# Binding a helical, arginine-rich face of a bacterial DUF86 protein

The target is a bacterial DUF86 domain-containing protein, and the binder is an antibody Fv. The site lies almost entirely on helices and poses a mixed chemical problem. One part is rich in basic side chains and calls for acids. Next to it lie small, greasy patches broken up by polar groups, where a side chain must fit as well as match. A binder has to satisfy both with a single docking pose.

Structures and outcomes here are computed, not measured: each effect comes from comparing how a structure prediction model rates the interfaces. Whether any of these designs really binds is unknown. Residues are numbered sequentially along each chain.

Target: MQRKTAKYLEDIREAAAAIREFVSGRSLADYRCDAMMRSAVERKFEIIGEAVRRIAAHDPETAARIGDQGRIISFRNVLIHGYDLIDDDEVWRVIHDHLPQLESDIGELLSGK

Starting binder: VH: QVQLQESGPGLVAPSQSLSITCTVSGFSLTDHNVNWVRQPPGKGLEWLGMIDHDGETFYNSALKSRLSISKDNSKSQVFLKMNSLHTDDTARYYCARDDGTLIVYWGQGTTLTVSS VL: DIVLTQSPASLSASVGETVTITCRASGNIFIDLAWYQQKQGKSPQLLVYYANRLEDGVPSRFSGSGSGTQYSLKINSLQPEDFGSYYCQHNLEIPYTFGGGTKLEIK

A model of the two together, with the target as the first chain:
Amino acid sequence: MQRKTAKYLEDIREAAAAIREFVSGRSLADYRCDAMMRSAVERKFEIIGEAVRRIAAHDPETAARIGDQGRIISFRNVLIHGYDLIDDDEVWRVIHDHLPQLESDIGELLSGK
Amino acid sequence: QVQLQESGPGLVAPSQSLSITCTVSGFSLTDHNVNWVRQPPGKGLEWLGMIDHDGETFYNSALKSRLSISKDNSKSQVFLKMNSLHTDDTARYYCARDDGTLIVYWGQGTTLTVSS
Amino acid sequence: DIVLTQSPASLSASVGETVTITCRASGNIFIDLAWYQQKQGKSPQLLVYYANRLEDGVPSRFSGSGSGTQYSLKINSLQPEDFGSYYCQHNLEIPYTFGGGTKLEIK
């Protein structure tokens, strides 16, 4: 694992933890009604997607061990350009259906596996 | 208002090096990425590489050993260098700004001819 | 690297006709595909981004569609200014590769 890759993996882990903290104890209804929480979550997903994109560019062997890397990068691309493409319910679904696997993959990579 | 303009030597001999400058206006190089794309006469577009807002560089894997991209933020200039030129490197060279990942703003391009 | 295969490589059509150009990706690029128009002697210009969204100022006779690995650009009721070359490009991950291009010529 390259030294830059370890930094990017740490950035992903920190951003994922922040998303968990932001939405802790909250519902989809809360998410729909809280623009500050939505902006904070979206920003963290942008960080995650950028880090994955950089890992994929510099260290493709490590990137191959991140499940759904293409979806994560594509999600970041939409968030950057698309106010009208952002579906709050989809973001909420990503938090609950996809973020846990990402966290698991990152944890394994950082542990040296 | 966003503008990019390429300038280069026009004609270069084989085995020599190319240096092309992209001068930008209407935006800061610390906020946006700049891509390089070339097009041989009568052929398609080929992405060469990019320098991001933080100065990190990314290259076309087939050309990486010959390419170098750098910038001077204070002069609003991005530089493309290519070593060991071949006649196959004859092309129009563009610099272009992306808005995250999407290339929107293109320079007019500058033609490089590699010939003896 | 993701390879984009455009077809056809060239196409002749008359003003008023409807044409479709296709772009096939060697791997899933989700919706991260753009279409560019390039007129002779000019820089490429963005037409469509994220598979089906029109760039500001692009006539509504242009439309994009597709997802995953299969994409199309459709031009309804061709106008004289629509003749030129068309390129797809993905913007999912580096390198951002282009399709081989489609030259649209007047019949």

In the starting model, the heavy-chain covers the basic part. Its D52 and E56 form salt bridges with target R54, E56 also hydrogen-bonds to target Y8 and H58, and F58 lies against target A57 and H58. The light-chain covers the rest. F30, L92 and I94 make nonpolar contacts, D32 hydrogen-bonds to target S74 and N77, and R53 pairs with target D84. This design is the first parent.

## 1. Light-chain R53K

If the binder is given light-chain R53K, it will likely bind the target no differently, and the parent stays. The residue sits in CDR-L2, where R53 forms a salt bridge with target D84 and packs on target L85. K53 keeps the packing but loses the salt bridge in the model. Heavy-chain L102 also gains contact with target H81. The salt bridge probably adds little at this edge of the interface.

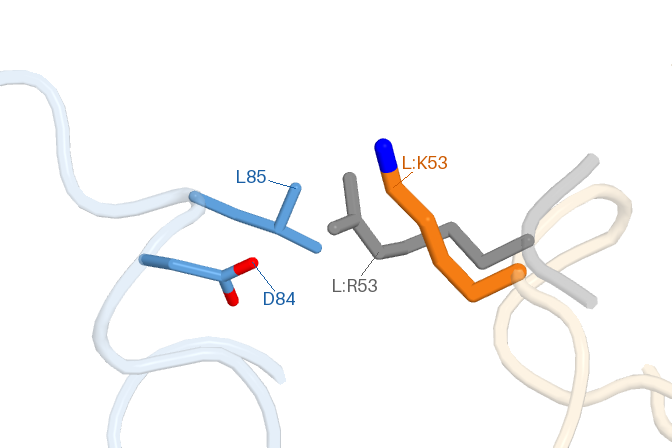
Close-up of light-chain R53K with target D84 and L85; the old side chain is gray, the new one orange and the target blue. Throughout, dashed lines are the polar contacts of just the one model drawn; some don't hold up in repeat predictions, and the text doesn't count them.

## 2. Light-chain L92Y

Swapped into the parent, the light-chain L92Y change is predicted to impair binding severely, so the parent stays. In CDR-L3, L92 rests on target I73 and S74. With Y92 the model no longer settles on a trustworthy pose, so no new contacts can be read. A likely reason is size: tyrosine is bulkier than leucine and brings a polar hydroxyl to a spot that leucine fills compactly.

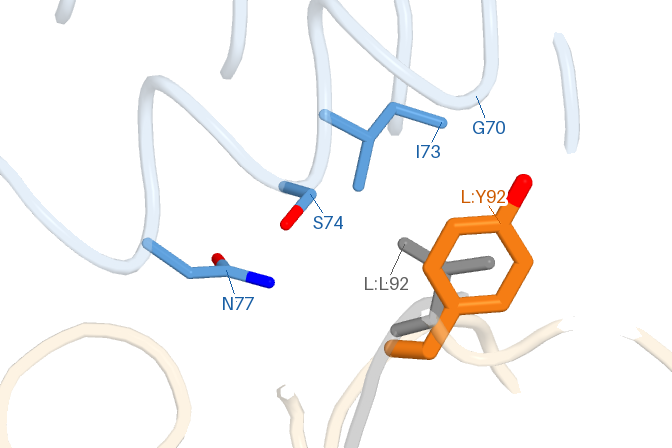
Close-up of light-chain L92Y with target G70, I73, S74 and N77.

## 3. Light-chain R53M

For the binder carrying light-chain R53M, association with the target is predicted to be on par with the parent, which is kept. This is the CDR-L2 position of the first trial, now with no charge at all. M53 loses the salt bridge to target D84 and still packs on target L85, while heavy-chain L102 again touches target H81. Contact with L85 seems to be enough here, whether or not the side chain is charged.

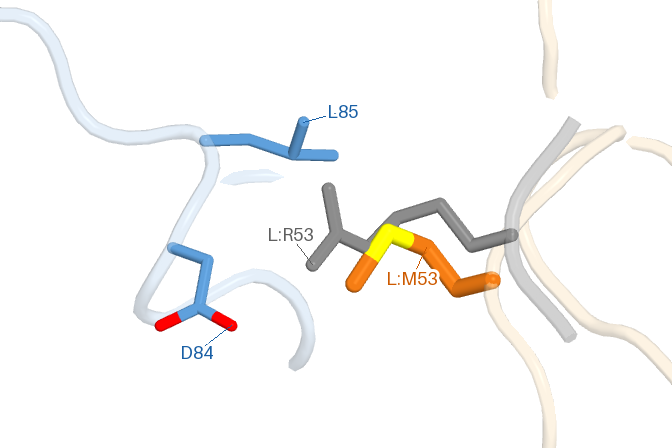
Close-up of light-chain R53M with target D84 and L85.

## 4. Heavy-chain D52W + E56Y

If the binder is given heavy-chain D52W + E56Y, it will likely bind the target far worse, and the parent stays. Both residues are in CDR-H2. D52 and E56 each form a salt bridge with target R54, and E56 also hydrogen-bonds to target Y8 and H58. The variant has no dependable pose. Two acids facing a basic patch become neutral aromatics, and this loss of charge is the probable cause, though the pair cannot be separated.

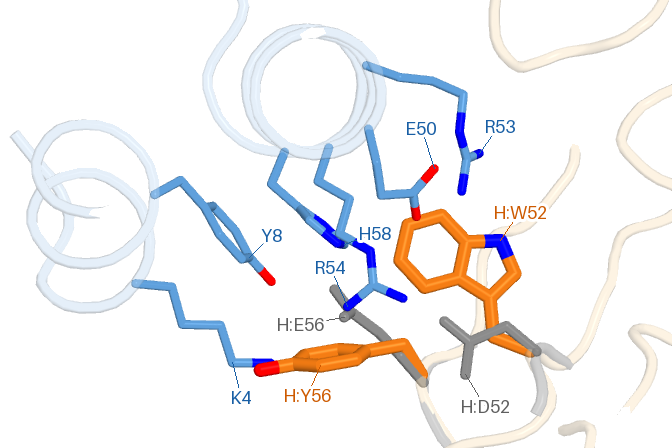
Close-up of heavy-chain D52W and E56Y, laid onto the earlier design's pose, with target K4, Y8, E50, R53, R54 and H58.

## 5. Light-chain N91S + Y96Q

Swapped into the parent, the light-chain N91S + Y96Q change is predicted to impair binding severely, and the parent is retained. Both positions are in CDR-L3. The backbone of N91 hydrogen-bonds to target N77, while Y96 only grazes target R53. The model finds no reliable placement for the variant. These modest contacts do not fully explain so large a drop, and the trial does not show which change is responsible.

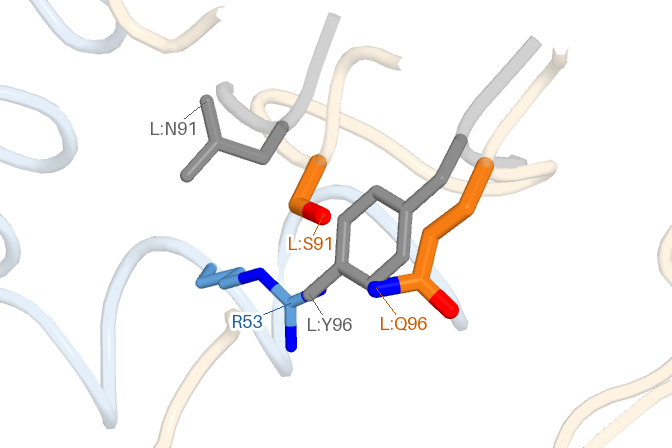
Close-up of light-chain N91S and Y96Q with target R53.

## 6. Light-chain L92F

For the binder carrying light-chain L92F, association with the target is predicted to be far weaker than for the parent, which stays. L92 again gives up its place on target I73 and S74, and again the pose cannot be trusted. Phenylalanine has no hydroxyl, so polarity alone cannot account for both failures at this position. The bulk of an aromatic ring is the likelier common cause.

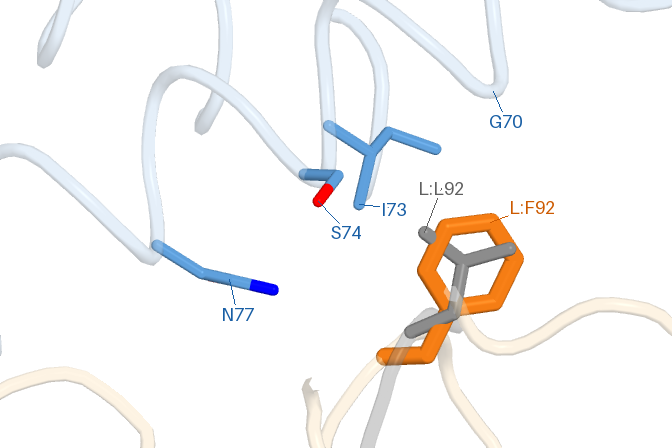
Close-up of light-chain L92F with target G70, I73, S74 and N77.

## 7. Light-chain I94F

If the binder is given light-chain I94F, it will likely bind the target better, and this design becomes the new parent. In CDR-L3, I94 touches only target A57. F94 keeps that contact and adds target R53, plausibly because the larger, flat ring covers more surface. Elsewhere in the model, heavy-chain D54 gains a salt bridge with target R54, F58 packs on R54, and the backbone of T101 hydrogen-bonds to target H81.

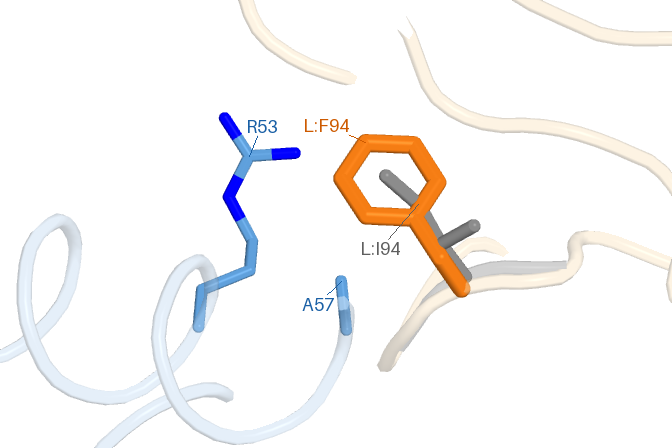
Close-up of light-chain I94F with target R53 and A57.

## 8. Heavy-chain V104I

Swapped into the parent, the heavy-chain V104I change is not expected to alter binding noticeably, so the parent stays. V104 is in CDR-H3 but has no lasting contact with the target, and neither does I104. The change adds a little nonpolar bulk away from the interface, which fits the flat result. Heavy-chain F58 loses its packing on target R54, at no clear cost.

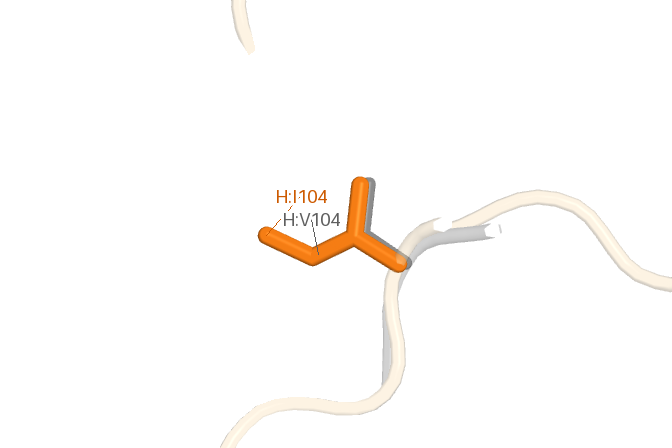
Close-up of heavy-chain V104I; no target residue is close enough to be drawn.

## 9. Heavy-chain H32Y + T57E

For the binder carrying heavy-chain H32Y + T57E, association with the target is predicted to be favored over the parent, and this design takes its place. Position 32, in CDR-H1, has no steady target contact before or after. Position 57, in CDR-H2, stays at the fringe of target H58. Nearby, E56 now packs on target R54, and D99 trades a backbone hydrogen bond to target H81 for a side-chain one plus packing, while T101 loses its backbone bond there. Added negative charge near a basic patch may help, but the direct contacts do not settle it, and neither change can be credited alone.

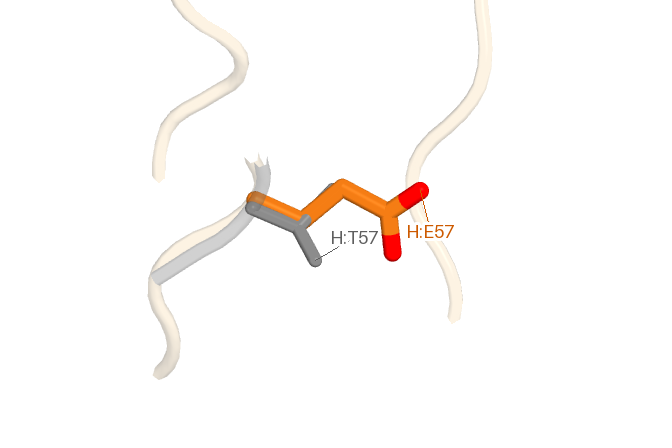
Close-up of heavy-chain T57E; no target residue is close enough to be drawn.

## 10. Light-chain E93Y

If the binder is given light-chain E93Y, it will likely bind the target better, and it becomes the new parent. E93, in CDR-L3, has no steady partner on the target. Y93 packs on target G70 and I73. The probable gain is simple: an idle charged side chain gives way to an aromatic one that covers a nonpolar patch.

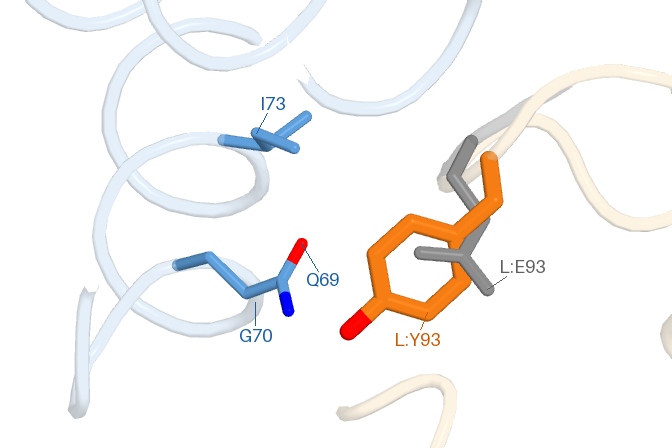
Close-up of light-chain E93Y with target Q69, G70 and I73.

## 11. Light-chain N52S

Swapped into the parent, the light-chain N52S change is predicted to leave binding about the same, and the parent is kept. The residue is in CDR-L2, and neither asparagine nor serine holds a steady contact with the target. One small polar side chain replaces another outside the contact area, so little should change. Heavy-chain T101 does gain a hydrogen bond to target N77.

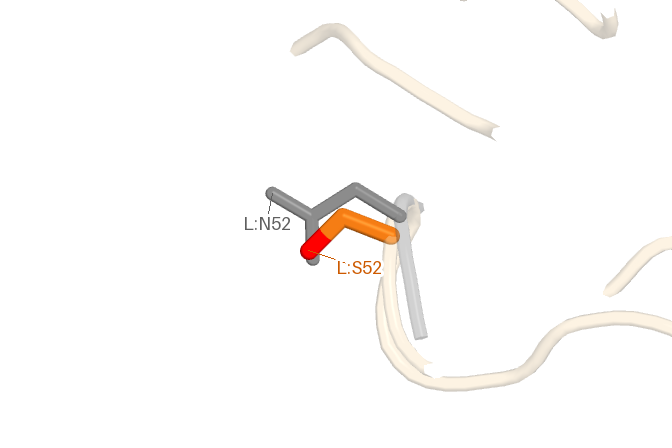
Close-up of light-chain N52S; no target residue is close enough to be drawn.

## 12. Heavy-chain D54W + E56W + light-chain F94Y

For the binder carrying heavy-chain D54W + E56W + light-chain F94Y, association with the target is predicted to be far weaker than for the parent, which stays. In CDR-H2, D54 forms a salt bridge with target R54, while E56 hydrogen-bonds to target Y8 and packs on R54. In CDR-L3, F94 packs on target R53 and A57. The pose becomes unreliable. Removing two acids from the basic patch is a likely contributor, but the share of F94Y is unknown.

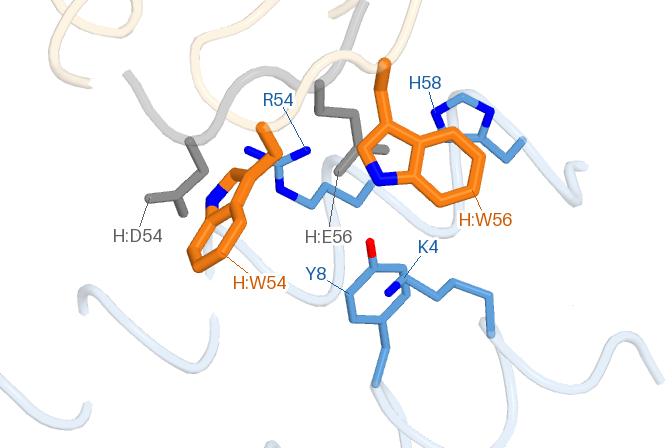
Close-up of heavy-chain D54W and E56W with target K4, Y8, R54 and H58.

## 13. Heavy-chain D99S + light-chain N91R + F94Y

If the binder is given heavy-chain D99S + light-chain N91R + F94Y, it will likely bind the target far worse, and the parent stays. D99, in CDR-H3, hydrogen-bonds to and packs on target H81. The backbone of N91 bonds to target N77, and F94 covers target R53 and A57. No trustworthy pose remains. N91R brings a positive charge towards a site already rich in arginine, a plausible source of repulsion, but the three changes cannot be told apart.

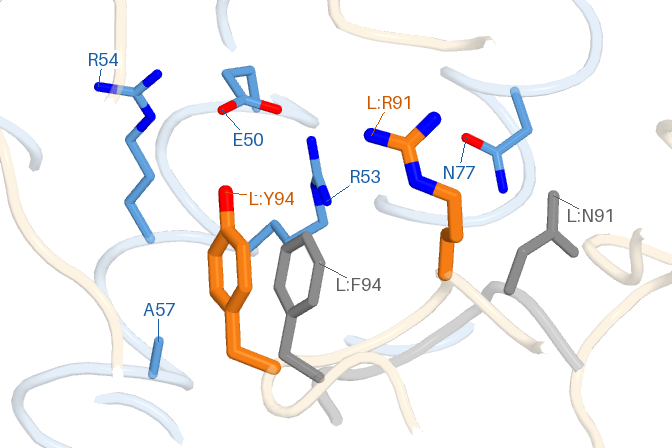
Close-up of light-chain N91R and F94Y with target E50, R53, R54, A57 and N77.

## 14. Heavy-chain V104I + light-chain Y50F + N52S

Swapped into the parent, the heavy-chain V104I + light-chain Y50F + N52S change is predicted to boost binding, and it becomes the new parent. In CDR-L2, Y50 hydrogen-bonds to the backbone of target N77 and packs on N77, V78 and H81. F50 gives up that bond, keeps the packing and extends it to target G82 and L85. I104 just reaches target H81, and S52 touches nothing steadily. V104I and N52S were each neutral alone in earlier parents, so the greasier F50 is the likeliest source of the gain, though a joint effect remains possible.

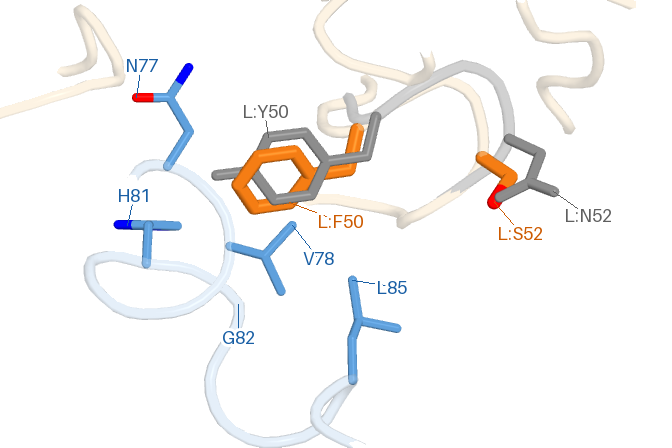
Close-up of light-chain Y50F and N52S with target N77, V78, H81, G82 and L85.

## 15. Light-chain F94I

For the binder carrying light-chain F94I, association with the target is predicted to be on par with the parent, which stays. This restores the starting residue in CDR-L3, but in a changed setting: I94 now packs on both target R53 and A57, just as F94 does. That shared contact may be why the ring no longer gives an advantage. Heavy-chain D99 loses its hydrogen bond to target H81, and T101 its packing on target I80, without a clear penalty.

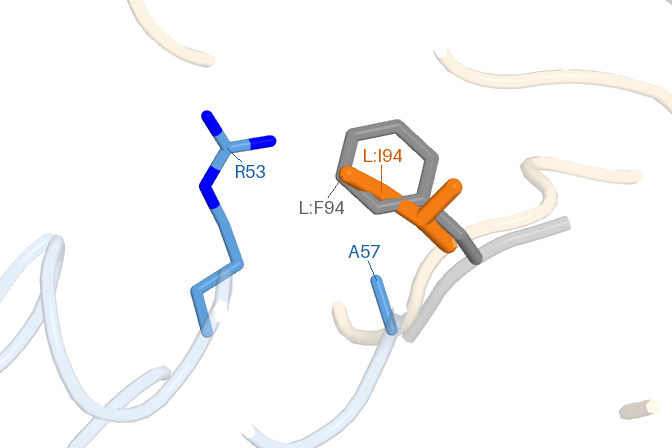
Close-up of light-chain F94I with target R53 and A57.

## 16. Light-chain F30R + R53Q

If the binder is given light-chain F30R + R53Q, it will likely bind the target far worse, and the parent stays. In CDR-L1, F30 packs on target G70, R71 and S74, and R30 keeps none of this. In CDR-L2, Q53 loses both target D84 and L85 and only skims target K4. Replacing an aromatic ring with a positive charge near target R71 is the likelier harm, since position 53 tolerates other changes, but glutamine is never tried there alone.

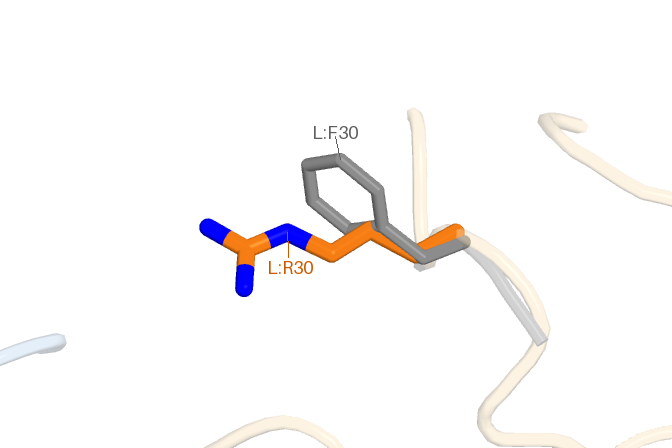
Close-up of light-chain F30R, with the old binder laid onto the new pose; no target residue is close enough to be drawn.

## The best design

The overall best is the parent set in trial 14. It carries heavy-chain H32Y, T57E and V104I with light-chain Y50F, N52S, E93Y and I94F, and is predicted to bind far better than the starting binder.

Final binder: VH: QVQLQESGPGLVAPSQSLSITCTVSGFSLTDYNVNWVRQPPGKGLEWLGMIDHDGEEFYNSALKSRLSISKDNSKSQVFLKMNSLHTDDTARYYCARDDGTLIIYWGQGTTLTVSS VL: DIVLTQSPASLSASVGETVTITCRASGNIFIDLAWYQQKQGKSPQLLVYFASRLEDGVPSRFSGSGSGTQYSLKINSLQPEDFGSYYCQHNLYFPYTFGGGTKLEIK

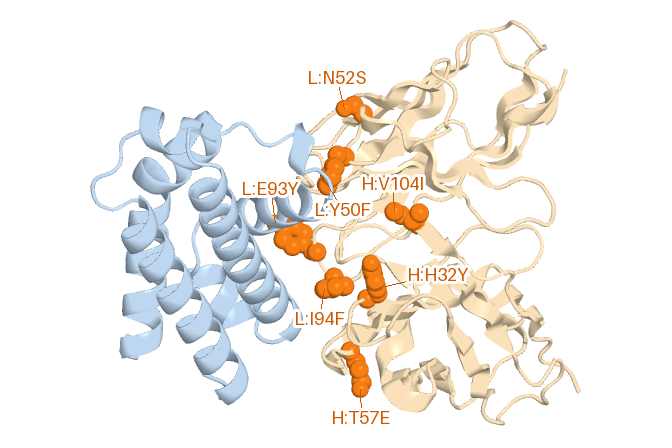
The whole final complex, with the target pale blue, the binder pale orange and the side chains that differ from the start shown as orange spheres.

## What this target wants from a binder

The predictions favor acids in heavy-chain CDR-H2 against the basic patch. In the final model D52, D54 and E56 all form salt bridges with target R54, and E56 also reaches target K4. Both trials that put aromatics in place of two of these acids fare far worse, although one also changes the light-chain. D52 lies close to target E50, a like charge that the design appears to tolerate.

On the light-chain, the predictions favor nonpolar side chains of the right size. Position 92 wants leucine, and both larger aromatics fail there. Position 93 gains from tyrosine over glutamate. Position 50 seems to prefer phenylalanine to tyrosine, with the doubt that other changes came with it. Position 94 accepts phenylalanine or isoleucine once the surroundings suit, while tyrosine is tried only in failing combinations. Phenylalanine at position 30 looks worth keeping, and arginine there looks risky.

Position 53 is forgiving as long as the side chain still packs on target L85. Light-chain N91 and heavy-chain D99 are best left alone, since every combination that alters them does badly, though none isolates them. Changes at heavy-chain 104 and light-chain 52 matter little by themselves.